A phenylalanine on a helix of the bacterial regulatory protein MunI is our landmark today. MunI is the target, and several residues of our binder, a nanobody, gather around that one aromatic ring. Every structure and binding effect we discuss is predicted by computer, and none is measured at the bench.

Here is the target: MNKQTDLILIGEQIRKIRKEKGFSQEGFANFIEMNRGYYGTVERGEANVTVLNLLKILKGLDTTPNELFPPTTYRAKKNIG

And here is the starting nanobody: QVQLVESGGGLVQAGGSLRLSCAASGFTISNHIMGWYRQAPGKQRELVAAISSNGSTYYADFVKGRFTISRGNAKNTVYLQMNSLSVEDTAVYYCATIGAIYTSGGIRQYWGQGTQVTVSS

Predicted complex (target, then binder):
């Protein structure tokens, strides 16, 4: 699997959900008490986000891991190139 | 039966203040992220403010320090204190859950019916 591809997909889904809920990028980073620059790198797929930082993001979006992660099961491997 | 009921809207002159209330029933607001949205005629609905379960707050850039979101857990109510109002703040204001609430019928986001705020020049 391509590690960069998975991080990009996760970041894109985070951005999508944040926009759907109406948060600005910098305002959301402040809302969850995360460095604004670092948060931006997560949305762009440039950071290998830690589990703890992902949990902060999930809690701030009031959503679940299933909304962020690409499928990991055998029959759901479409996003692996 | 989840319900959100807004109140406190009305007509106010520019520079004035209003306090909006959103009474919740059917769930405990302190367990969820709550938000205020607004929609002016002909415009898209926009997030105004949010408050997390741990009390952290978000404000849209256009708020510019004029509004304060809070909650009264004993009354299961979310508030929006709106100061220094201008005509650009004229809109219907909606209380909503930011995320979905689990019910026997599924997972749903809930919205109030809205309260009109009108700011006269």
């Amino acid at each position: 699997m391509n590690k960069q591809t998975d991080l990009i997909l996760i970041g894109e889904q985070i951005r999508k959900i944040r926009k759907e809920k109406g948060f600005s990028q910098e305002g959301f980073a402040n809302f969850i008490e995360m460095n604004r620059g670092y948060y931006g790198t997560v949305e762009r797929g440039e950071a290998n986000v830690t589990v703890l930082n992902l949990l902060k993001i999930l809690k701030g979006l009031d959503t679940t891991p299933n909304e962020l992660f690409p499928p990991t099961t055998y029959r759901a491997k479409k996003n692996i190139g | 039966q989840v319900q959100l009921v807004e109140s406190g809207g009305g007509l106010v002159q520019a520079g004035g203040s209003l306090r909006l209330s959103c009474a919740a029933s059917g769930f405990t607001i302190s367990n969820h992220i709550m938000g205020w949205y607004r929609q002016a005629p002909g415009k898209q609905r926009e997030l105004v403010a949010a408050i997390s379960s741990n009390g952290s707050t978000y404000y849209a850039d256009f708020v510019k320090g004029r509004f304060t979101i809070s909650r009264g857990n004993a009354k299961n109510t979310v508030y929006l204190q709106m100061n220094s109002l201008s005509v650009e703040d004229t809109a219907v204001y909606y209380c909503a859950t930011i995320g979905a609430i689990y019910t026997s019928g599924g997972i749903r986001q809930y919205w109030g019916q809205g309260t009109q705020v009108t700011v006269s020049s």

We number each chain sequentially, without an antibody numbering scheme. Our landmark is target Phe31, and binder Ile33, Ser52, Ser56 and Tyr58 all lie against it. Nearby, target Phe23 meets binder Leu47, Ala50, Tyr58 and Ile98. The target's charged Lys21 and Asp62 flank this patch.

Each mutant is built from the best design so far, which we call the reference, and compared with it. At first, the reference is the starting nanobody.

## Mutant 1: positions 32 and 98

We begin with H32R+I98L, which scores about level with the reference, so neither change is kept. In the binder's CDR1 loop, His32 has no lasting contact, whereas arginine forms a salt bridge with target Asp62. In CDR3, leucine preserves the contacts of Ile98 with target Lys21 and Phe23 and also reaches Asp62. Extra contacts, then, need not add up to a better design.

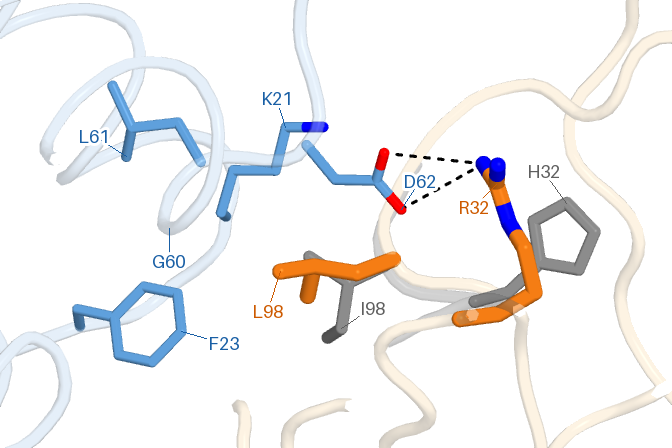
H32R and I98L near target Lys21, Phe23 and Asp62, with old side chains in gray, new ones in orange and target residues in blue. Dashes in these pictures mark polar contacts in a single prediction; the text follows the consensus of the predictions, so the two can differ.

## Mutant 2: positions 52 and 58

S52Y+Y58N scores far below the reference. Both positions lie in CDR2. Ser52 rests against target Phe31, while Tyr58 spreads across target Phe23, Gly27 and Phe31 and hydrogen-bonds to the backbone of Ser24. The mutant cannot be placed reliably on the target, so we can only infer that asparagine covers too little of the patch, or that tyrosine crowds position 52.

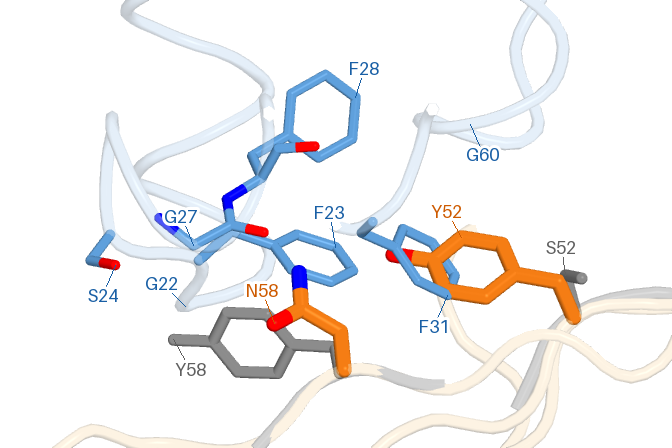
S52Y and Y58N laid onto the reference pose, beside target Phe23, Ser24, Gly27 and Phe31.

## Mutant 3: positions 33 and 58

I33N+Y58M is predicted to weaken binding greatly. Binder Ile33 normally sits against target Phe31, Gly60 and Asp62, and asparagine would bring a polar amide up to the aromatic ring. Methionine at 58 is hydrophobic but lacks tyrosine's flat face and hydroxyl. Either could be why no convincing complex emerges.

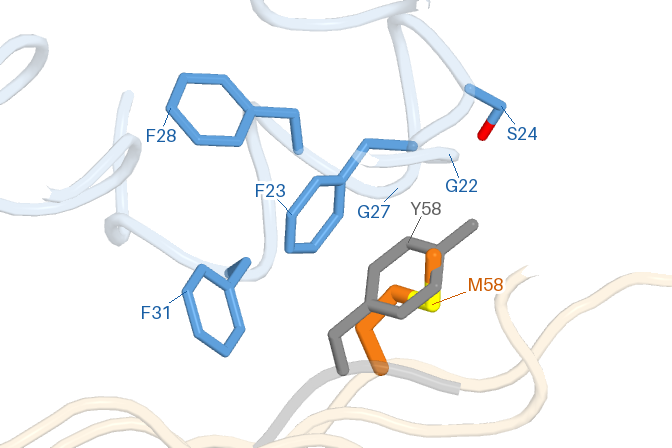
Y58M beside target Phe23, Ser24, Gly27 and Phe31.

## Mutant 4: positions 32 and 100

Next comes H32R+A100K, which outperforms the reference in silico. Neither original residue holds a steady contact. Now Arg32 pairs with target Asp62, and Lys100, in CDR3, brushes target Asp62 and Glu67. Positive charge plausibly suits this acidic edge, although we cannot divide the credit between the changes. Both go into the new reference.

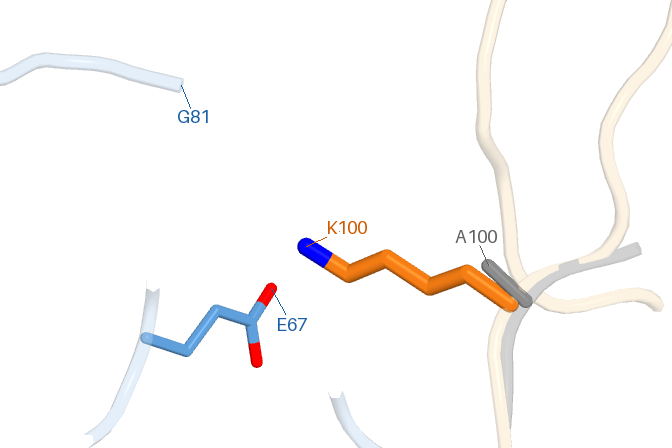
A100K with target Glu67 and Gly81.

## Mutant 5: positions 52 and 98

S52D+I98N is expected to hurt badly. Aspartate at 52 still meets target Phe31, but a carboxylate is probably a poor neighbor for that ring. Asparagine at 98 keeps the backbone hydrogen bond to target Lys21 and the contact with Phe23, yet no longer packs against the lysine. In the binder's framework, Tyr37 also loses its hydrogen bond to the Lys21 backbone.

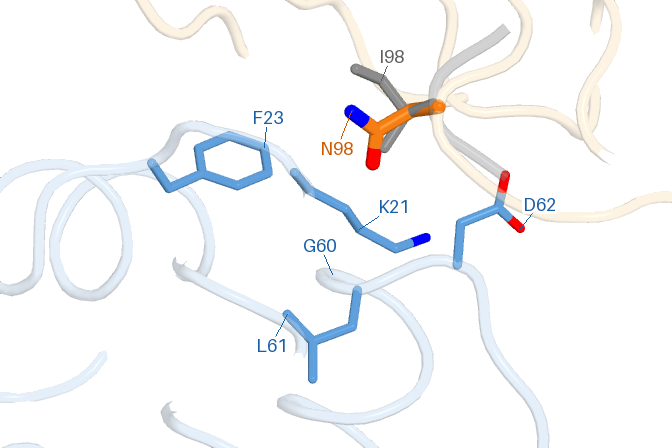
I98N among target Lys21, Phe23 and Asp62.

## Mutant 6: positions 58 and 99

With Y58I+G99R, the design falls far below the reference and has no dependable pose. Isoleucine cannot reproduce the tyrosine hydroxyl's bond to target Ser24. Binder Gly99 uses its backbone to bond with target Asp62, and although arginine offers a complementary charge, it may be too large for that spot.

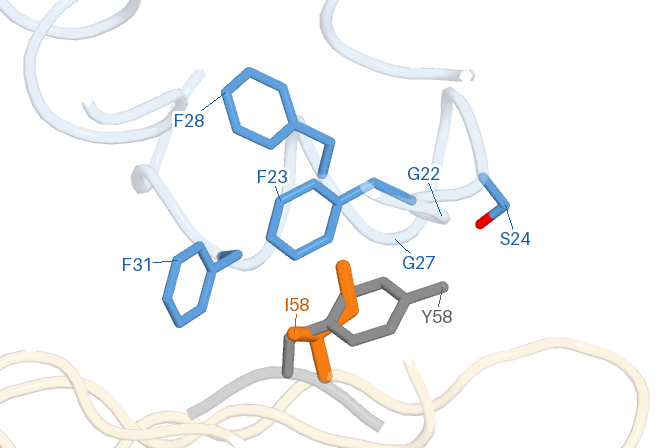
Y58I facing target Phe23, Ser24 and Phe31.

## Mutant 7: positions 52, 57 and 58

S52R+T57G+Y58T underperforms severely in silico. All three original residues touch target Phe31, Thr57 only lightly. The new contacts are unknown because the placement is uncertain. Added bulk at 52, a looser backbone at 57 and a missing ring at 58 could each contribute.

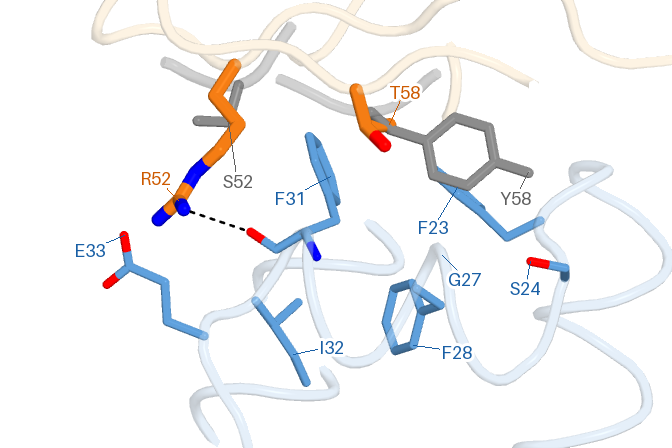
S52R and Y58T around target Phe23, Phe31 and Glu33.

## Mutant 8: positions 98 and 100

For I98Q+K100T, the prediction is much weaker binding. Glutamine at 98 retains its contacts with target Lys21 but lets go of Phe23, suggesting that this ring prefers a hydrocarbon partner. Threonine at 100 gives up the positive charge and the faint contact with target Glu67.

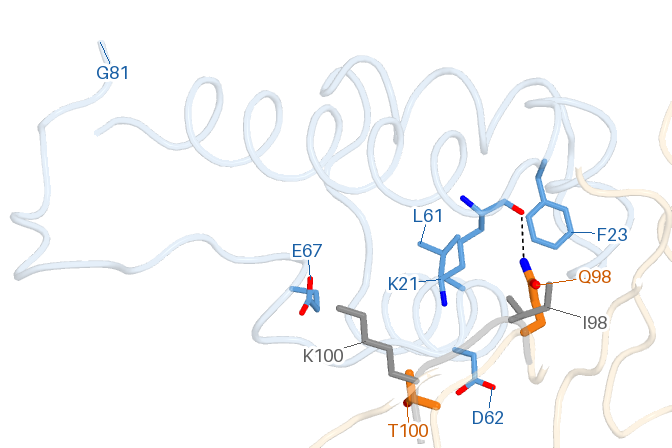
I98Q and K100T with target Lys21, Phe23, Asp62 and Glu67.

## Mutant 9: positions 29 and 56

I29F+S56N is predicted to strengthen binding. Where Ser56 simply leans on target Phe31, asparagine also hydrogen-bonds to that residue's backbone and to target Glu33. Its longer amide side chain seems suited to the polar rim of the patch. Position 29, in CDR1, has no persistent contact before or after, but could act indirectly.

We carry both changes forward. In this new reference, binder Lys100 forms a salt bridge with target Glu67, and the backbone of binder Ile33 bonds to target Asp62.

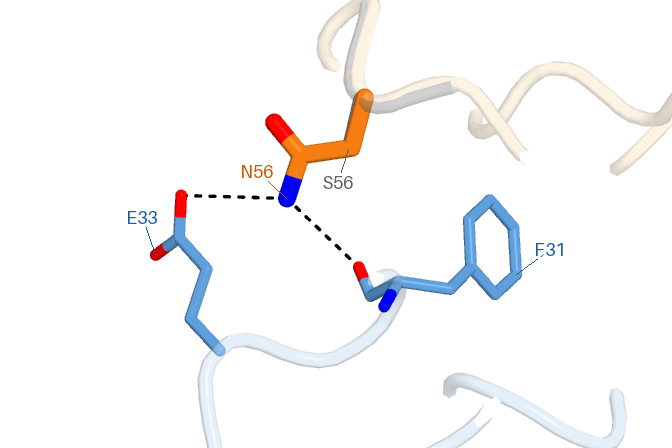
S56N next to target Phe31 and Glu33.

## Mutant 10: positions 56 and 98

N56L+I98E scores far below our updated reference, with no trustworthy binding geometry. Leucine cannot make the side-chain hydrogen bonds of Asn56. Glutamate at 98 might look like a partner for target Lys21, but it would also put a charge beside target Phe23, which is probably costly.

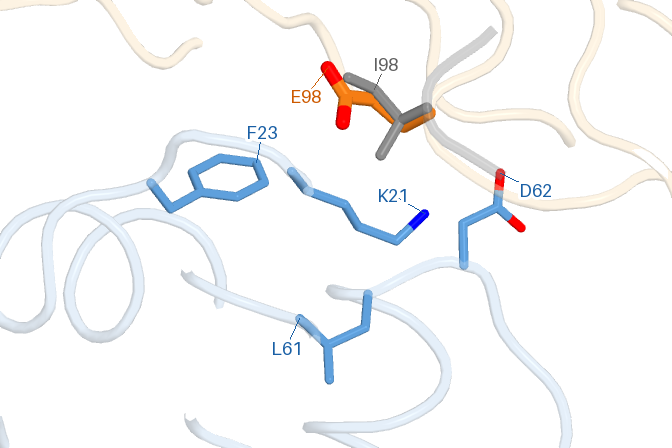
I98E near target Lys21, Phe23, Leu61 and Asp62.

## Mutant 11: positions 56 and 58

Now take N56W+Y58V, which is expected to hurt a great deal. A bulky ring replaces the amide that bonds to target Phe31 and Glu33, while a short valine replaces the tyrosine spanning both target phenylalanines. No clear pose results. Apparently a ring at 56 cannot make up for what is removed.

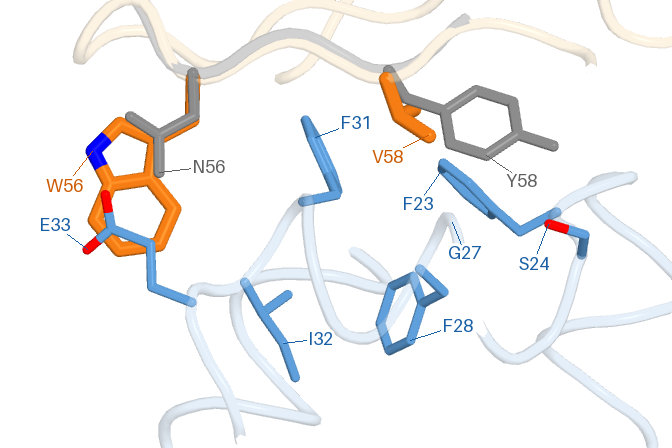
N56W and Y58V laid onto the reference pose, near target Phe23, Phe31 and Glu33.

## Mutant 12: positions 99 and 100

G99H+K100R underperforms by a wide margin in silico. Gly99 only grazes the target in this reference, whereas histidine packs against target Asp62 and bonds to its backbone. However, arginine at 100 trades target Glu67 for Glu20, and binder Ile98 comes off target Phe23. CDR3 seems to shift, gaining polar contacts at the expense of hydrophobic packing.

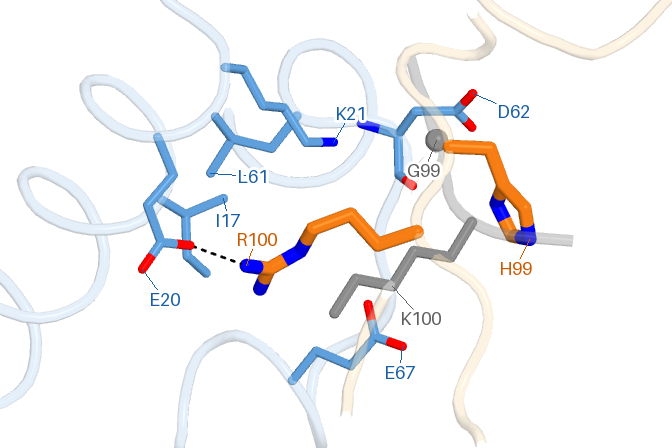
G99H and K100R with target Glu20, Asp62 and Glu67.

## Mutant 13: positions 52, 58 and 100

S52K+Y58L+K100N is predicted to weaken binding sharply. Without a reliable complex, we reason from the reference. Lysine brings length and charge next to target Phe31, leucine removes the ring and hydroxyl at 58, and asparagine cannot form a salt bridge with target Glu67.

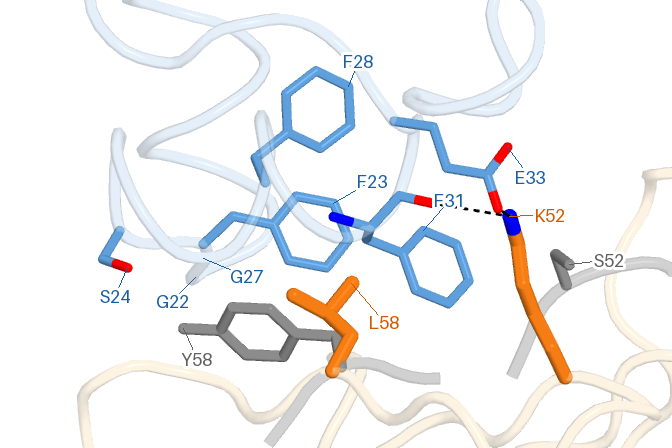
S52K and Y58L beside target Phe23, Ser24 and Phe31.

## Mutant 14: positions 29 and 32

F29I+R32K scores below the reference. Lysine keeps the charge at 32 but only skims target Asp62, so the salt bridge disappears, as does the backbone bond from binder Ile33. A new contact between binder Ala50 and target Phe31 does not compensate. Arginine's reach and forked tip probably matter, although the return to isoleucine at 29, still without a steady contact, may also play a part.

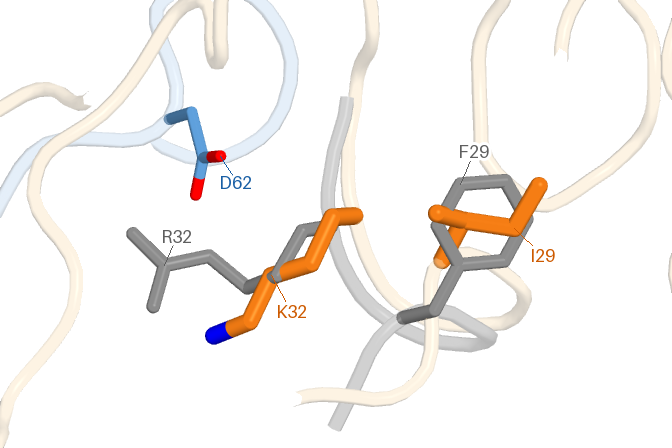
F29I and R32K with target Asp62.

## Mutant 15: positions 33 and 100

I33Y+K100Q is expected to hurt severely. Tyrosine at 33 stays on target Phe31 and Gly60 and reaches Lys59, but loses both packing and backbone bonding with Asp62. Glutamine at 100 drops the salt bridge to target Glu67. Binder Ala50 gains contact with target Phe31 while binder Ile98 stops packing against target Lys21, hinting that the larger ring displaces the nanobody.

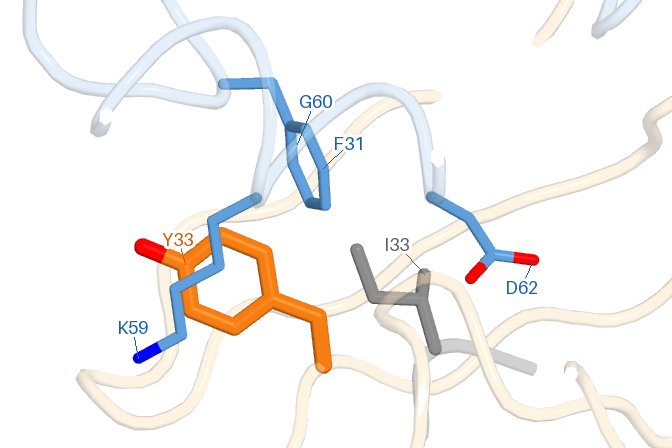
I33Y among target Phe31, Lys59, Gly60 and Asp62.

## Mutant 16: positions 32 and 58

R32Y+Y58E lands far below the reference, and its position on the target is unresolved. Tyrosine at 32 has no positive charge to offer target Asp62. Glutamate at 58 would sit against the target's two phenylalanines, where shedding its water is likely to be expensive.

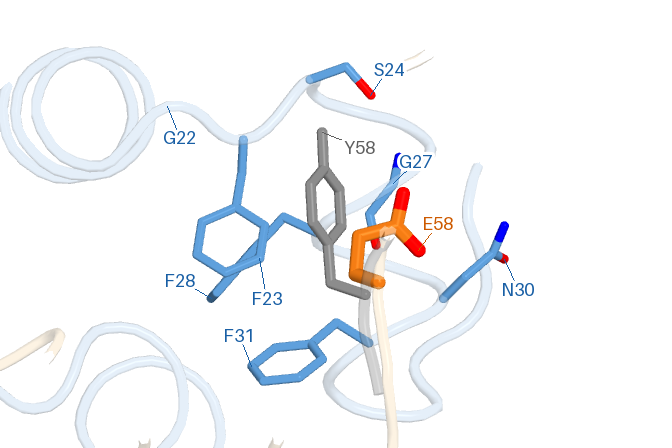
Y58E facing target Phe23, Gly27 and Phe31.

## Mutant 17: glycine at 32, lysine at 58

Much weaker binding is predicted for R32G+Y58K, again without a settled pose. Glycine removes the side chain that pairs with target Asp62, and lysine replaces the ring lying across target Phe23 and Phe31. Neither charge appears to suit position 58, though both tests also remove binder Arg32.

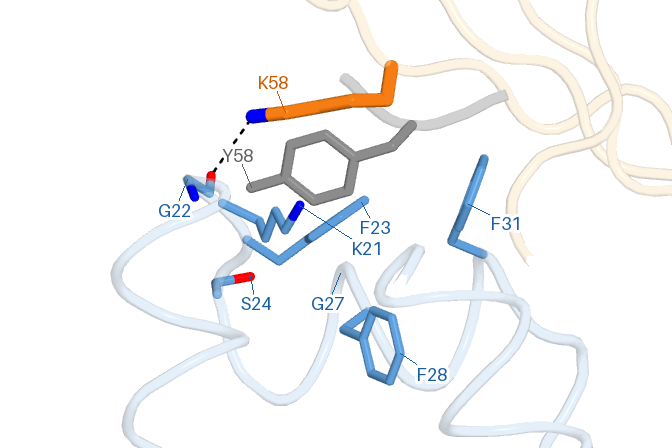
Y58K near target Phe23, Ser24 and Phe31.

## Mutant 18: positions 52 and 100

S52T+K100T underperforms in silico. Threonine at 52 still touches target Phe31, but binder Asn56 loses its hold on that residue, perhaps nudged by the extra methyl group. Threonine at 100 exchanges the salt bridge with target Glu67 for a backbone-to-backbone bond with Asp62. Binder Ile98 also loses its packing against target Lys21.

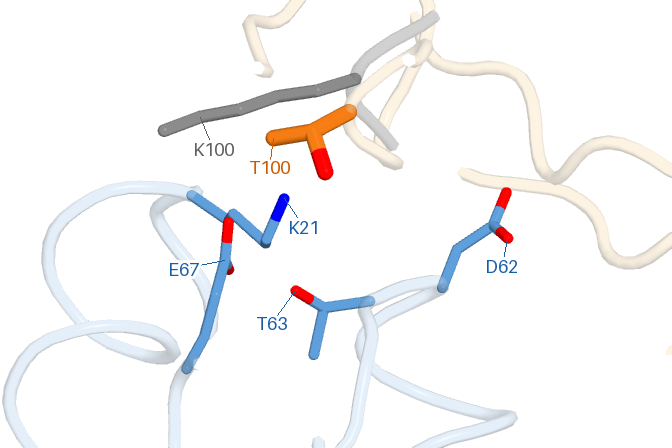
K100T with target Lys21, Asp62 and Glu67.

## Mutant 19: positions 33, 102 and 105

I33V+Y102R+G105S scores above the reference, and we keep all three changes. The smaller valine leaves target Gly60 but preserves the packing against Phe31 and Asp62, along with the backbone bond to Asp62. In CDR3, Tyr102 has only a glancing contact with target Thr64, and Arg102 has no steady partner. Neither does position 105, before or after. Binder Lys100 even loses its salt bridge, so the contacts do not explain this gain.

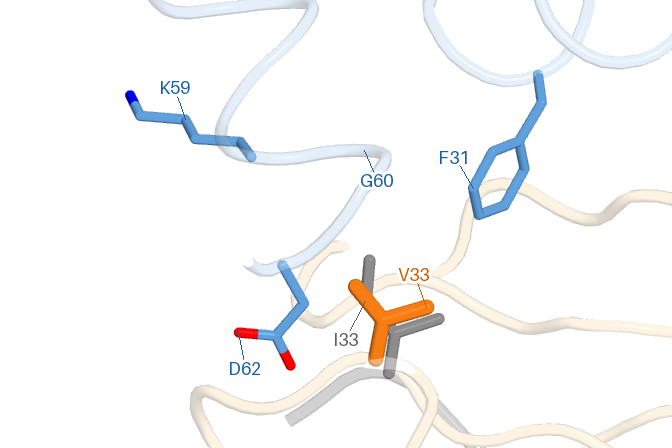
I33V beside target Phe31, Gly60 and Asp62.

## What this target wants

Our best design carries I29F+H32R+I33V+S56N+A100K+Y102R+G105S. It scores far above the starting nanobody, and its interface is predicted with confidence.

Here is its sequence: QVQLVESGGGLVQAGGSLRLSCAASGFTFSNRVMGWYRQAPGKQRELVAAISSNGNTYYADFVKGRFTISRGNAKNTVYLQMNSLSVEDTAVYYCATIGKIRTSSGIRQYWGQGTQVTVSS

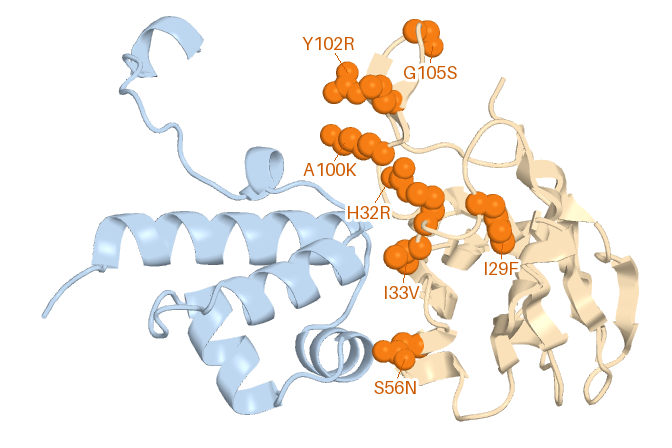
The whole final complex, with the target in pale blue, the binder in pale orange and side chains that differ from the start as orange spheres.

So what do we take away? Every mutant combines changes, so our lessons about single positions are inferences. Above all, the predictions favor covering target Phe23 and Phe31. On the binder, that means tyrosine at 58 and a branched hydrocarbon, isoleucine or leucine, at 98. They also favor a compact hydrophobic residue at 33 and a small serine at 52. Binder Tyr37, Leu47 and Ala50 support the interface, but are never varied.

Around that core, the predictions favor arginine at 32 for target Asp62, and asparagine at 56 for the target's Phe31 backbone and neighboring Glu33. Lysine at 100 appears to suit the acidic edge, although its salt bridge comes and goes.

They disfavor non-aromatic replacements for binder Tyr58, polar side chains at 98, and bulky ones at 33, 52, 56 or 99. In these models, a new polar contact is most promising when the packing against the two phenylalanines stays intact.